Q: The target is a flavodoxin-like fold domain-containing protein from Jeongeupia.

Target sequence: MRNLVILAHPHLGSSVVHARLAEMLAETGDVSLHHADTLIFEGALDVDEERDACGHASRLVLQFPLYWFAPPASLKVWLDTVLDPAWALAEPKPLAGKTVQVVASYGSPRWGESAPALLLRPLIETAHLCGMHWAEPLLLDVGDAPLAVIGPFAERYRTLLEAPA

Starting minibinder: RRRSDDDDRRDEARFRRRARGVLRQMEESDSPAASVVAVIELLQFIHEAEITNDDAREIFRAGRAFPRRPTPETAARLAAALRKV

Predicted complex (target, then binder):
Amino acid sequence: MRNLVILAHPHLGSSVVHARLAEMLAETGDVSLHHADTLIFEGALDVDEERDACGHASRLVLQFPLYWFAPPASLKVWLDTVLDPAWALAEPKPLAGKTVQVVASYGSPRWGESAPALLLRPLIETAHLCGMHWAEPLLLDVGDAPLAVIGPFAERYRTLLEAPA
Amino acid sequence: RRRSDDDDRRDEARFRRRARGVLRQMEESDSPAASVVAVIELLQFIHEAEITNDDAREIFRAGRAFPRRPTPETAARLAAALRKV
């Protein structure tokens, strides 16, 4: 699949936003959806399968809500195990030239555009160290009316995934 | 977290009910992709409610593979596991 989506969400069914986006992703061609939280249950993540999926993709999408100023813990587990430096920084770097795209939601007025950019700095540095291109994050302010904003956002997201990485 | 026998009975009943609901949705859907979220929700429930019986383990294994490649083949394997409940 050209697009690999790593979805980190501990309670997907409780999220109107991320459940709707996952439905759209499942119906979108050239997308493989990896739900990090269920992949890490019952012991070790299958690192070789995740690395193989990364190798086939041109775009790695990291999708998550911001919880406590950060991605959910399952994303960190995925990054630490799959992108272990011994693999990710080996020469030639296996991820070099691929695009990394953040798709994130937030619900606090404190998370304006400048705040999300600051919070994503560790992912930016990770992307650059791995030789990946950092795409402009796609960010959704959920606010109090999530149903009004999800449709237009999902359309922007699908359009992004259909474009060249 | 301490779990009572009543909590375990409720969670077992919910597991069976949810598994049958997912199977019904998969059998009624025109596309495997339409069931991806429902399958993820079931796996999260199995984990959170600590359902450890053999049926749940088989469903979890088949269900982990399904969202990554929602094809008629992966759907059939998952449906076979769900029918045992």

A: All structures and changes in binding described here are computed predictions, not experimental observations.

Q: What does I40L/E41P/H47R do to the starting design?

A: It is expected to hurt badly. All three positions lie on the binder's second helix, where I40 rests against the target's L12 and H35, E41 against its G13, and H47 against its F41. The candidate has no reliable placement on the target, so its new contacts are unknown. Proline inside a helix removes a backbone hydrogen bond donor, making it a plausible culprit, though its effect is not isolated.

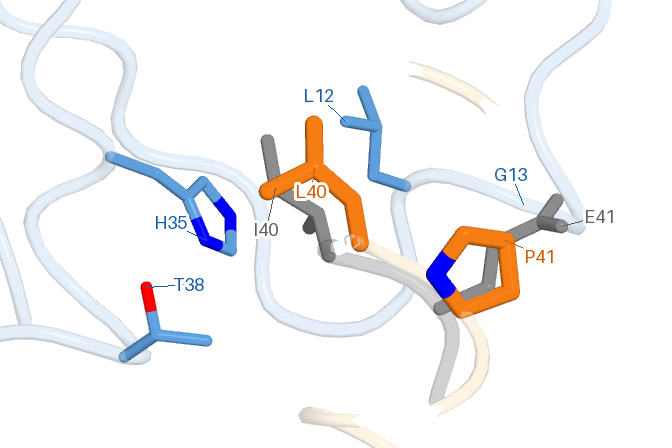
I40L and E41P overlaid on the earlier pose near target L12, G13, H35 and T38, with old side chains gray, new ones orange and target residues blue. Each close-up shows one of several predicted models, with close polar atoms joined by dashes; some don't hold up in repeat predictions, and the text doesn't count them.

Q: How does E41A/R64K/R68G fare?

A: This candidate is expected to be a much weaker binder. On the third helix, R64 hydrogen-bonds to the backbone of target L39. R68 lies against target H34, forms salt bridges with E49 and E50, and uses its backbone to bond to S32. Lysine keeps the charge but has less reach, glycine has no side chain, and alanine shortens the residue facing target G13. No dependable binding arrangement emerges, and the blame cannot be divided.

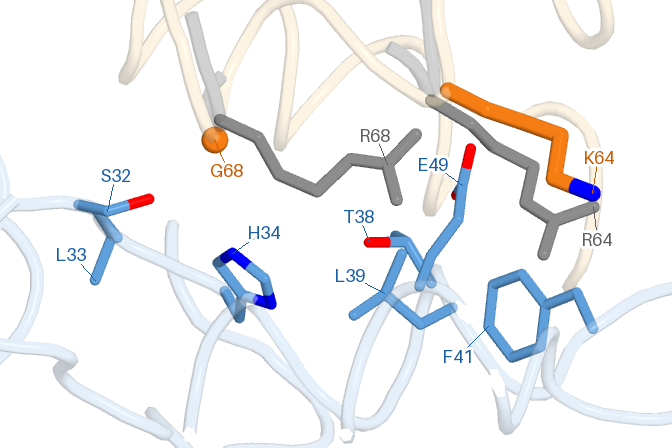
R68G and R64K overlaid on the earlier pose near target S32, L33, H34, L39 and E49.

Q: What about V37Y/Q44H/H47F?

A: It is expected to hurt, and the binder sits differently. V37 touches target E23, whereas the larger tyrosine meets A19 and R20. The original Q44 hydrogen-bonds to the backbone of target P10 and L12 and leans on H35 and F41. Neither H44 nor F47 keeps a consistent hold on the target, which suggests that the tyrosine's contacts do not make up for those lost.

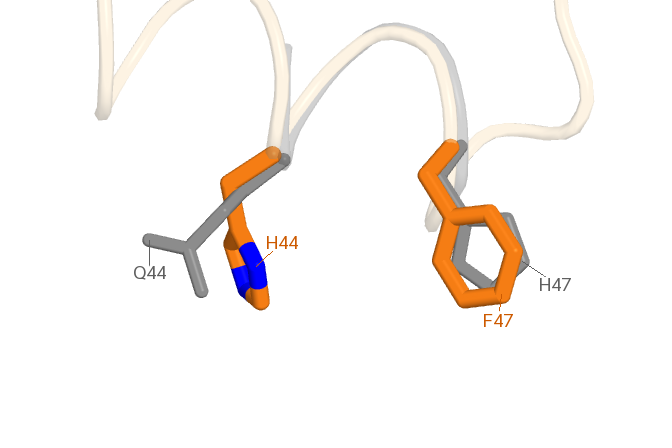
Q44H and H47F with the old binder overlaid on the new pose, and no target residue near enough to be drawn.

Q: And I40S/E41L/Q44Y?

A: A far weaker binder is expected, with no clear docking position. Serine puts a small polar group where isoleucine covers target L12 and H35, leucine replaces the glutamate beside target G13, and tyrosine swaps glutamine's hydrogen-bonding amide for a bulky ring. Any of these could disturb this face of the second helix.

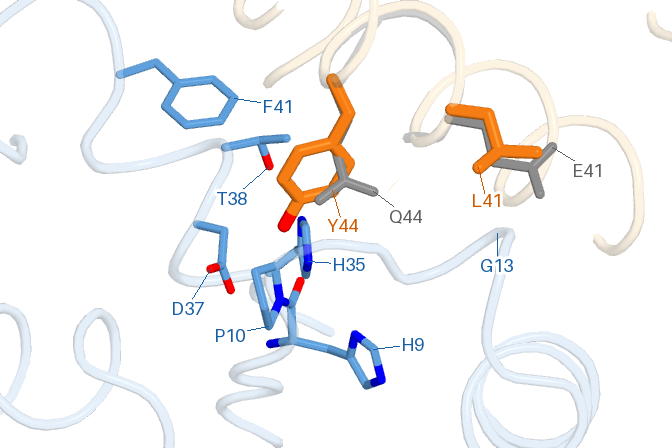
Q44Y and E41L overlaid on the earlier pose near target P10, G13, H35, T38 and F41.

Q: What happens with R69N?

A: It is expected to make little difference. R69, in the loop after the third helix, has no lasting contact with the target, and asparagine only grazes the target's M1. The position seems to contribute little in this setting. The starting design remains the running best.

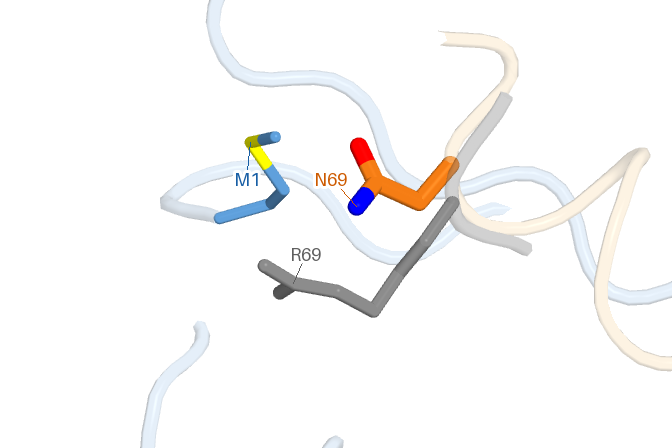
R69N beside target M1.

Q: How does A33M/I40G/R68N compare?

A: It is expected to hurt a great deal. The small A33 on the second helix sits against target A26, where methionine may lack room. Glycine removes the side chain covering target L12 and H35, and neutral asparagine cannot form salt bridges with target E49 and E50. These are only possible causes, since the candidate has no trustworthy pose.

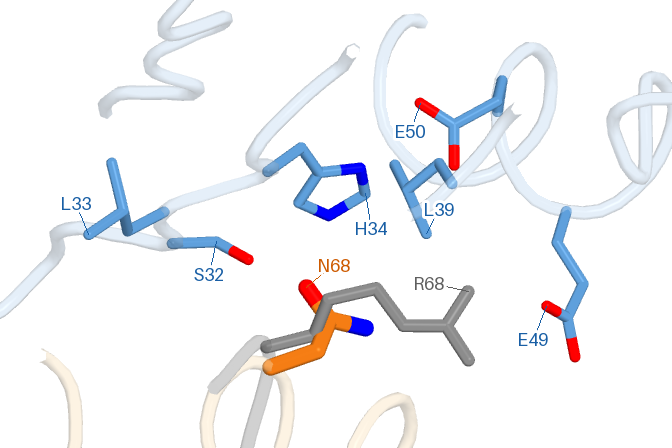
R68N overlaid on the earlier pose near target S32, H34, E49 and E50.

Q: What does R64F do on its own?

A: The result is expected to be a much weaker binder, with no settled place on the target. Arginine both lies against target L39 and hydrogen-bonds to its backbone. Phenylalanine offers a greasy surface, but its side chain has neither a donor nor a charge. This position probably needs arginine's polar tip, its flexible shape, or both.

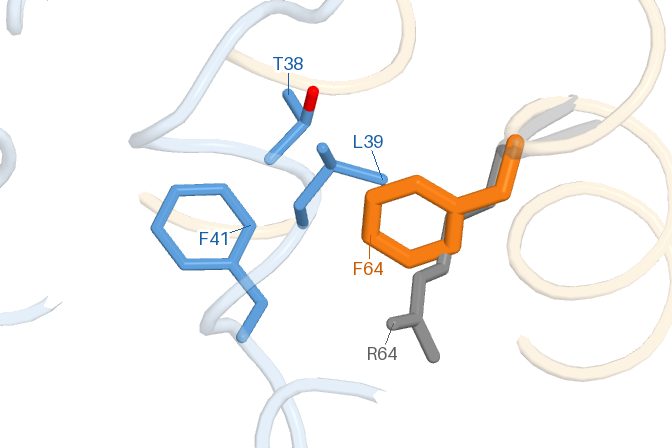
R64F overlaid on the earlier pose near target T38, L39 and F41.

Q: And E41G?

A: That substitution is expected to hurt severely. The contact with target G13 disappears, and the binder's nearby L43 also loses its contact with target T38. Glycine favors helices poorly, so it may loosen this stretch as well as removing a side chain. Alanine, leucine and proline here appear only alongside other substitutions, so the need for glutamate in particular is uncertain.

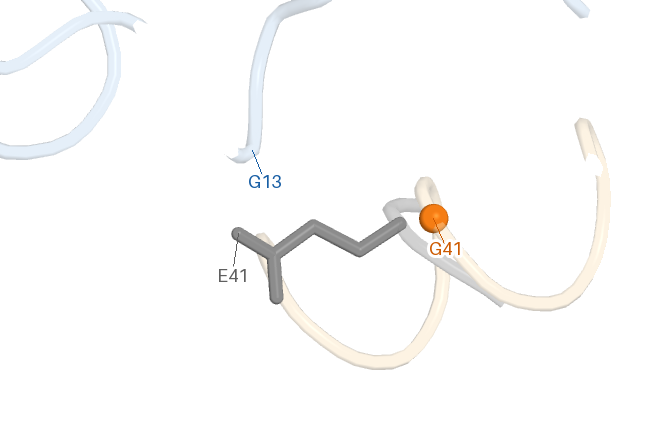
E41G beside target G13.

Q: What is the outlook for P67R?

A: It is expected to hurt greatly. P67, on the third helix, only brushes target L33, yet with arginine there the binder has no convincing pose. A long, charged side chain may be hard to accommodate beside that nonpolar leucine.

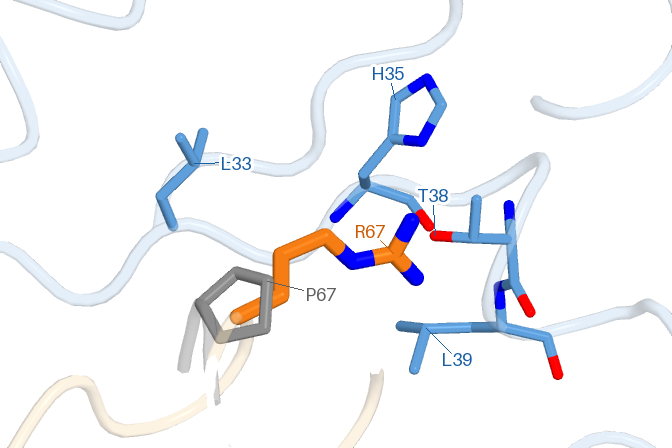
P67R overlaid on the earlier pose near target L33, H35, T38 and L39.

Q: What about I40V/E48K/P67A?

A: This is expected to be a far weaker binder, and its placement is too uncertain to assign contacts. Valine trims the side chain facing target L12 and H35, and alanine offers little surface to target L33. E48, on the second helix, hydrogen-bonds to target H11, and lysine reverses its charge and cannot accept such a bond. That is the most drastic chemical change, but it is not tested alone.

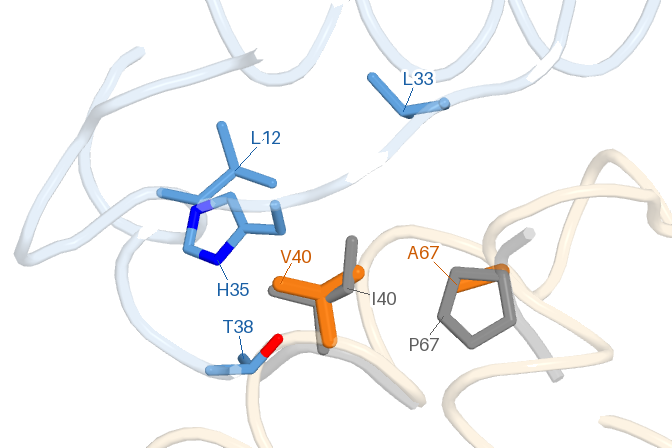
I40V and P67A near target L12, L33, H35 and T38.

Q: How does V37M/Q44I/R68Q turn out?

A: It is expected to hurt substantially, leaving no reliable pose. Methionine lengthens the side chain facing target E23, and glutamine removes the charge paired with target E49 and E50. Isoleucine cannot reproduce Q44's hydrogen bonds to the target backbone. Every candidate replacing Q44 so far is predicted to bind less well, though each carries other substitutions too.

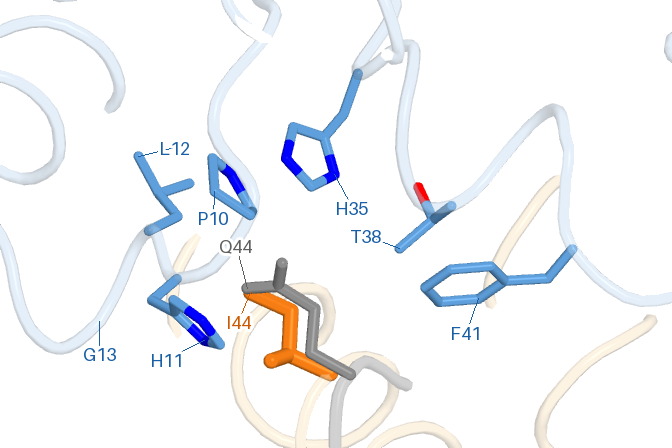
Q44I overlaid on the earlier pose near target P10, L12, H35 and F41.

Q: What does P67V do?

A: It is expected to help, and the candidate becomes the running best. Where proline only skims target L33, valine nestles against it. A compact, branched, nonpolar side chain appears to suit this spot better than arginine does.

The interface also adjusts elsewhere. The binder's R57 now lies against target F41 and forms a salt bridge with E42. Q44 gains contact with target T38 but loses its hydrogen bond to the L12 backbone, and H47 leaves target F41.

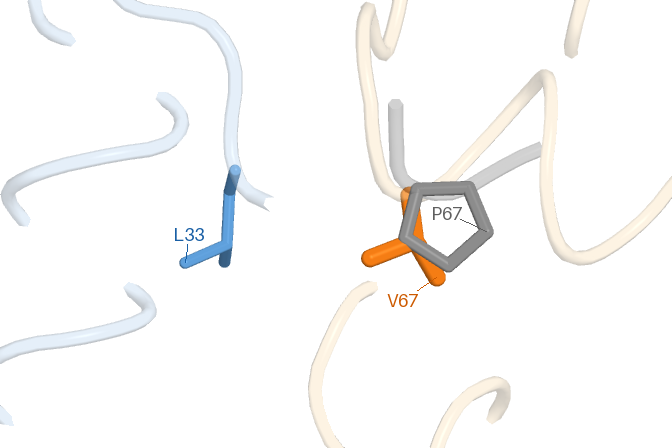
P67V beside target L33.

Q: With V67 in place, what about I40V/F60W/R68A?

A: A stronger binder is expected, so all three substitutions join V67 in the running best. V40 keeps isoleucine's contacts with target L12 and H35. On the third helix, F60 touches target T38 and F41, while the larger tryptophan spreads across target L39, I40 and F41 and hydrogen-bonds to the T38 backbone, something a phenyl ring cannot do. A68 gives up arginine's contact with target H34 and its salt bridges with E49 and E50, but forms a backbone-to-backbone hydrogen bond with L33.

The binder's I46 and A56 also come against target F41, and T52 against E42, while A33 loses a contact with target E27. Tryptophan is an appealing explanation, but no substitution can be credited alone. Evidently the design can tolerate V40 and do without R68's salt bridges, at least in this combination.

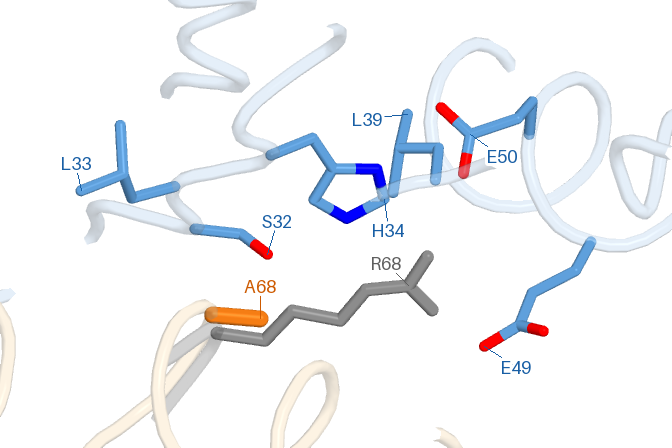
R68A near target S32, L33, H34, E49 and E50.

Q: How does L43H/A68F/R69I compare with that?

A: It is expected to hurt heavily, with no credible pose. Histidine brings a polar ring to where leucine rests on target T38. Phenylalanine adds bulk where A68's backbone approaches target L33, possibly obstructing that hydrogen bond. Isoleucine replaces an arginine that now lies against target M1. Their separate effects are unknown.

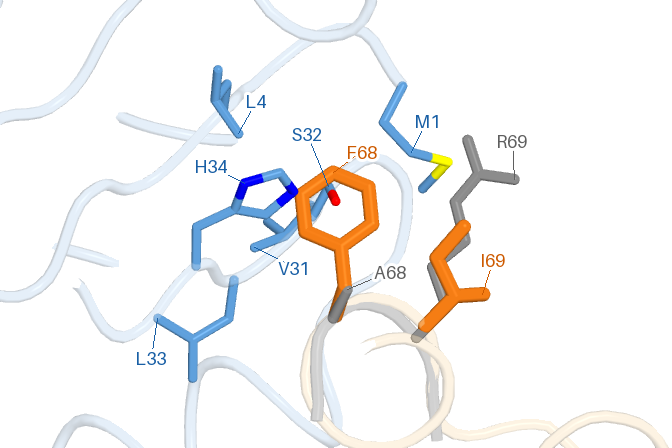
A68F and R69I overlaid on the earlier pose near target M1, S32, L33 and H34.

Q: And H47F by itself?

A: A much weaker binder is expected, again without a dependable pose. In the running best, H47 makes only glancing contact with the target's D37 and I40, which does not explain so large an effect. Histidine's polarity or smaller ring may matter.

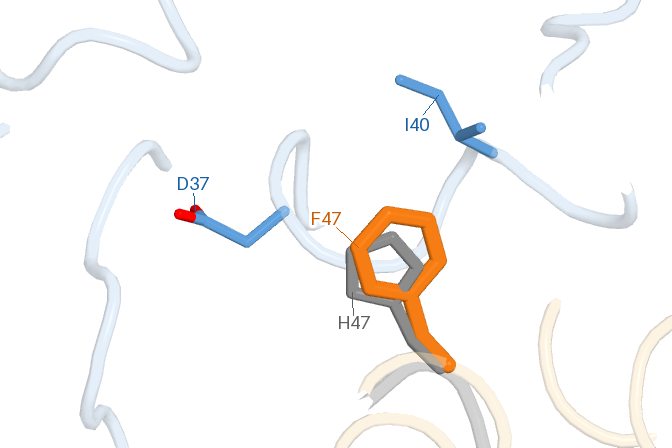
H47F overlaid on the earlier pose near target D37 and I40.

Q: Which design comes out best overall?

A: The one carrying I40V/F60W/P67V/R68A. It is expected to be a far stronger binder than the start, and its interface is predicted with confidence.

Final sequence: RRRSDDDDRRDEARFRRRARGVLRQMEESDSPAASVVAVVELLQFIHEAEITNDDAREIWRAGRAFVARPTPETAARLAAALRKV

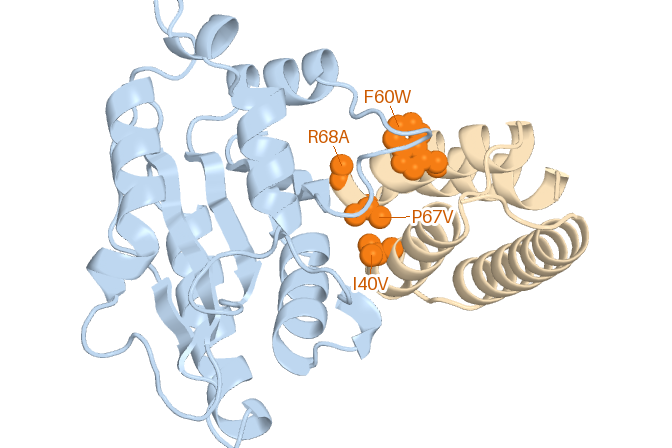
The whole final complex, with the target pale blue, the binder pale orange and the side chains that differ from the start as orange spheres.

Q: What does this target want from a binder?

A: The predictions favor nonpolar packing supported by hydrogen bonds to the target backbone. On the binder's second helix, small A33, V36 and V37 meet target A26 and A19, a branched V40 covers target L12 and H35, and L43 rests on target T38. E41 lies against target G13, and Q44's amide bonds to the backbone of target P10.

The target's F41 gathers the binder's I46, A56, R57 and W60, with the tryptophan also bonding to the target's T38 backbone. The binder's R57 and R64 supply positive charges for target E42 and E49. At target L33, the predictions favor a compact nonpolar V67, with a small A68 whose backbone bonds to the strand.

They disfavor glycine at binder position 41, phenylalanine at 47 or 64, and arginine at 67. Replacing Q44, reversing the charge at 48, putting proline at 41 or adding bulk at 68 also looks risky, although that evidence comes only from combined substitutions.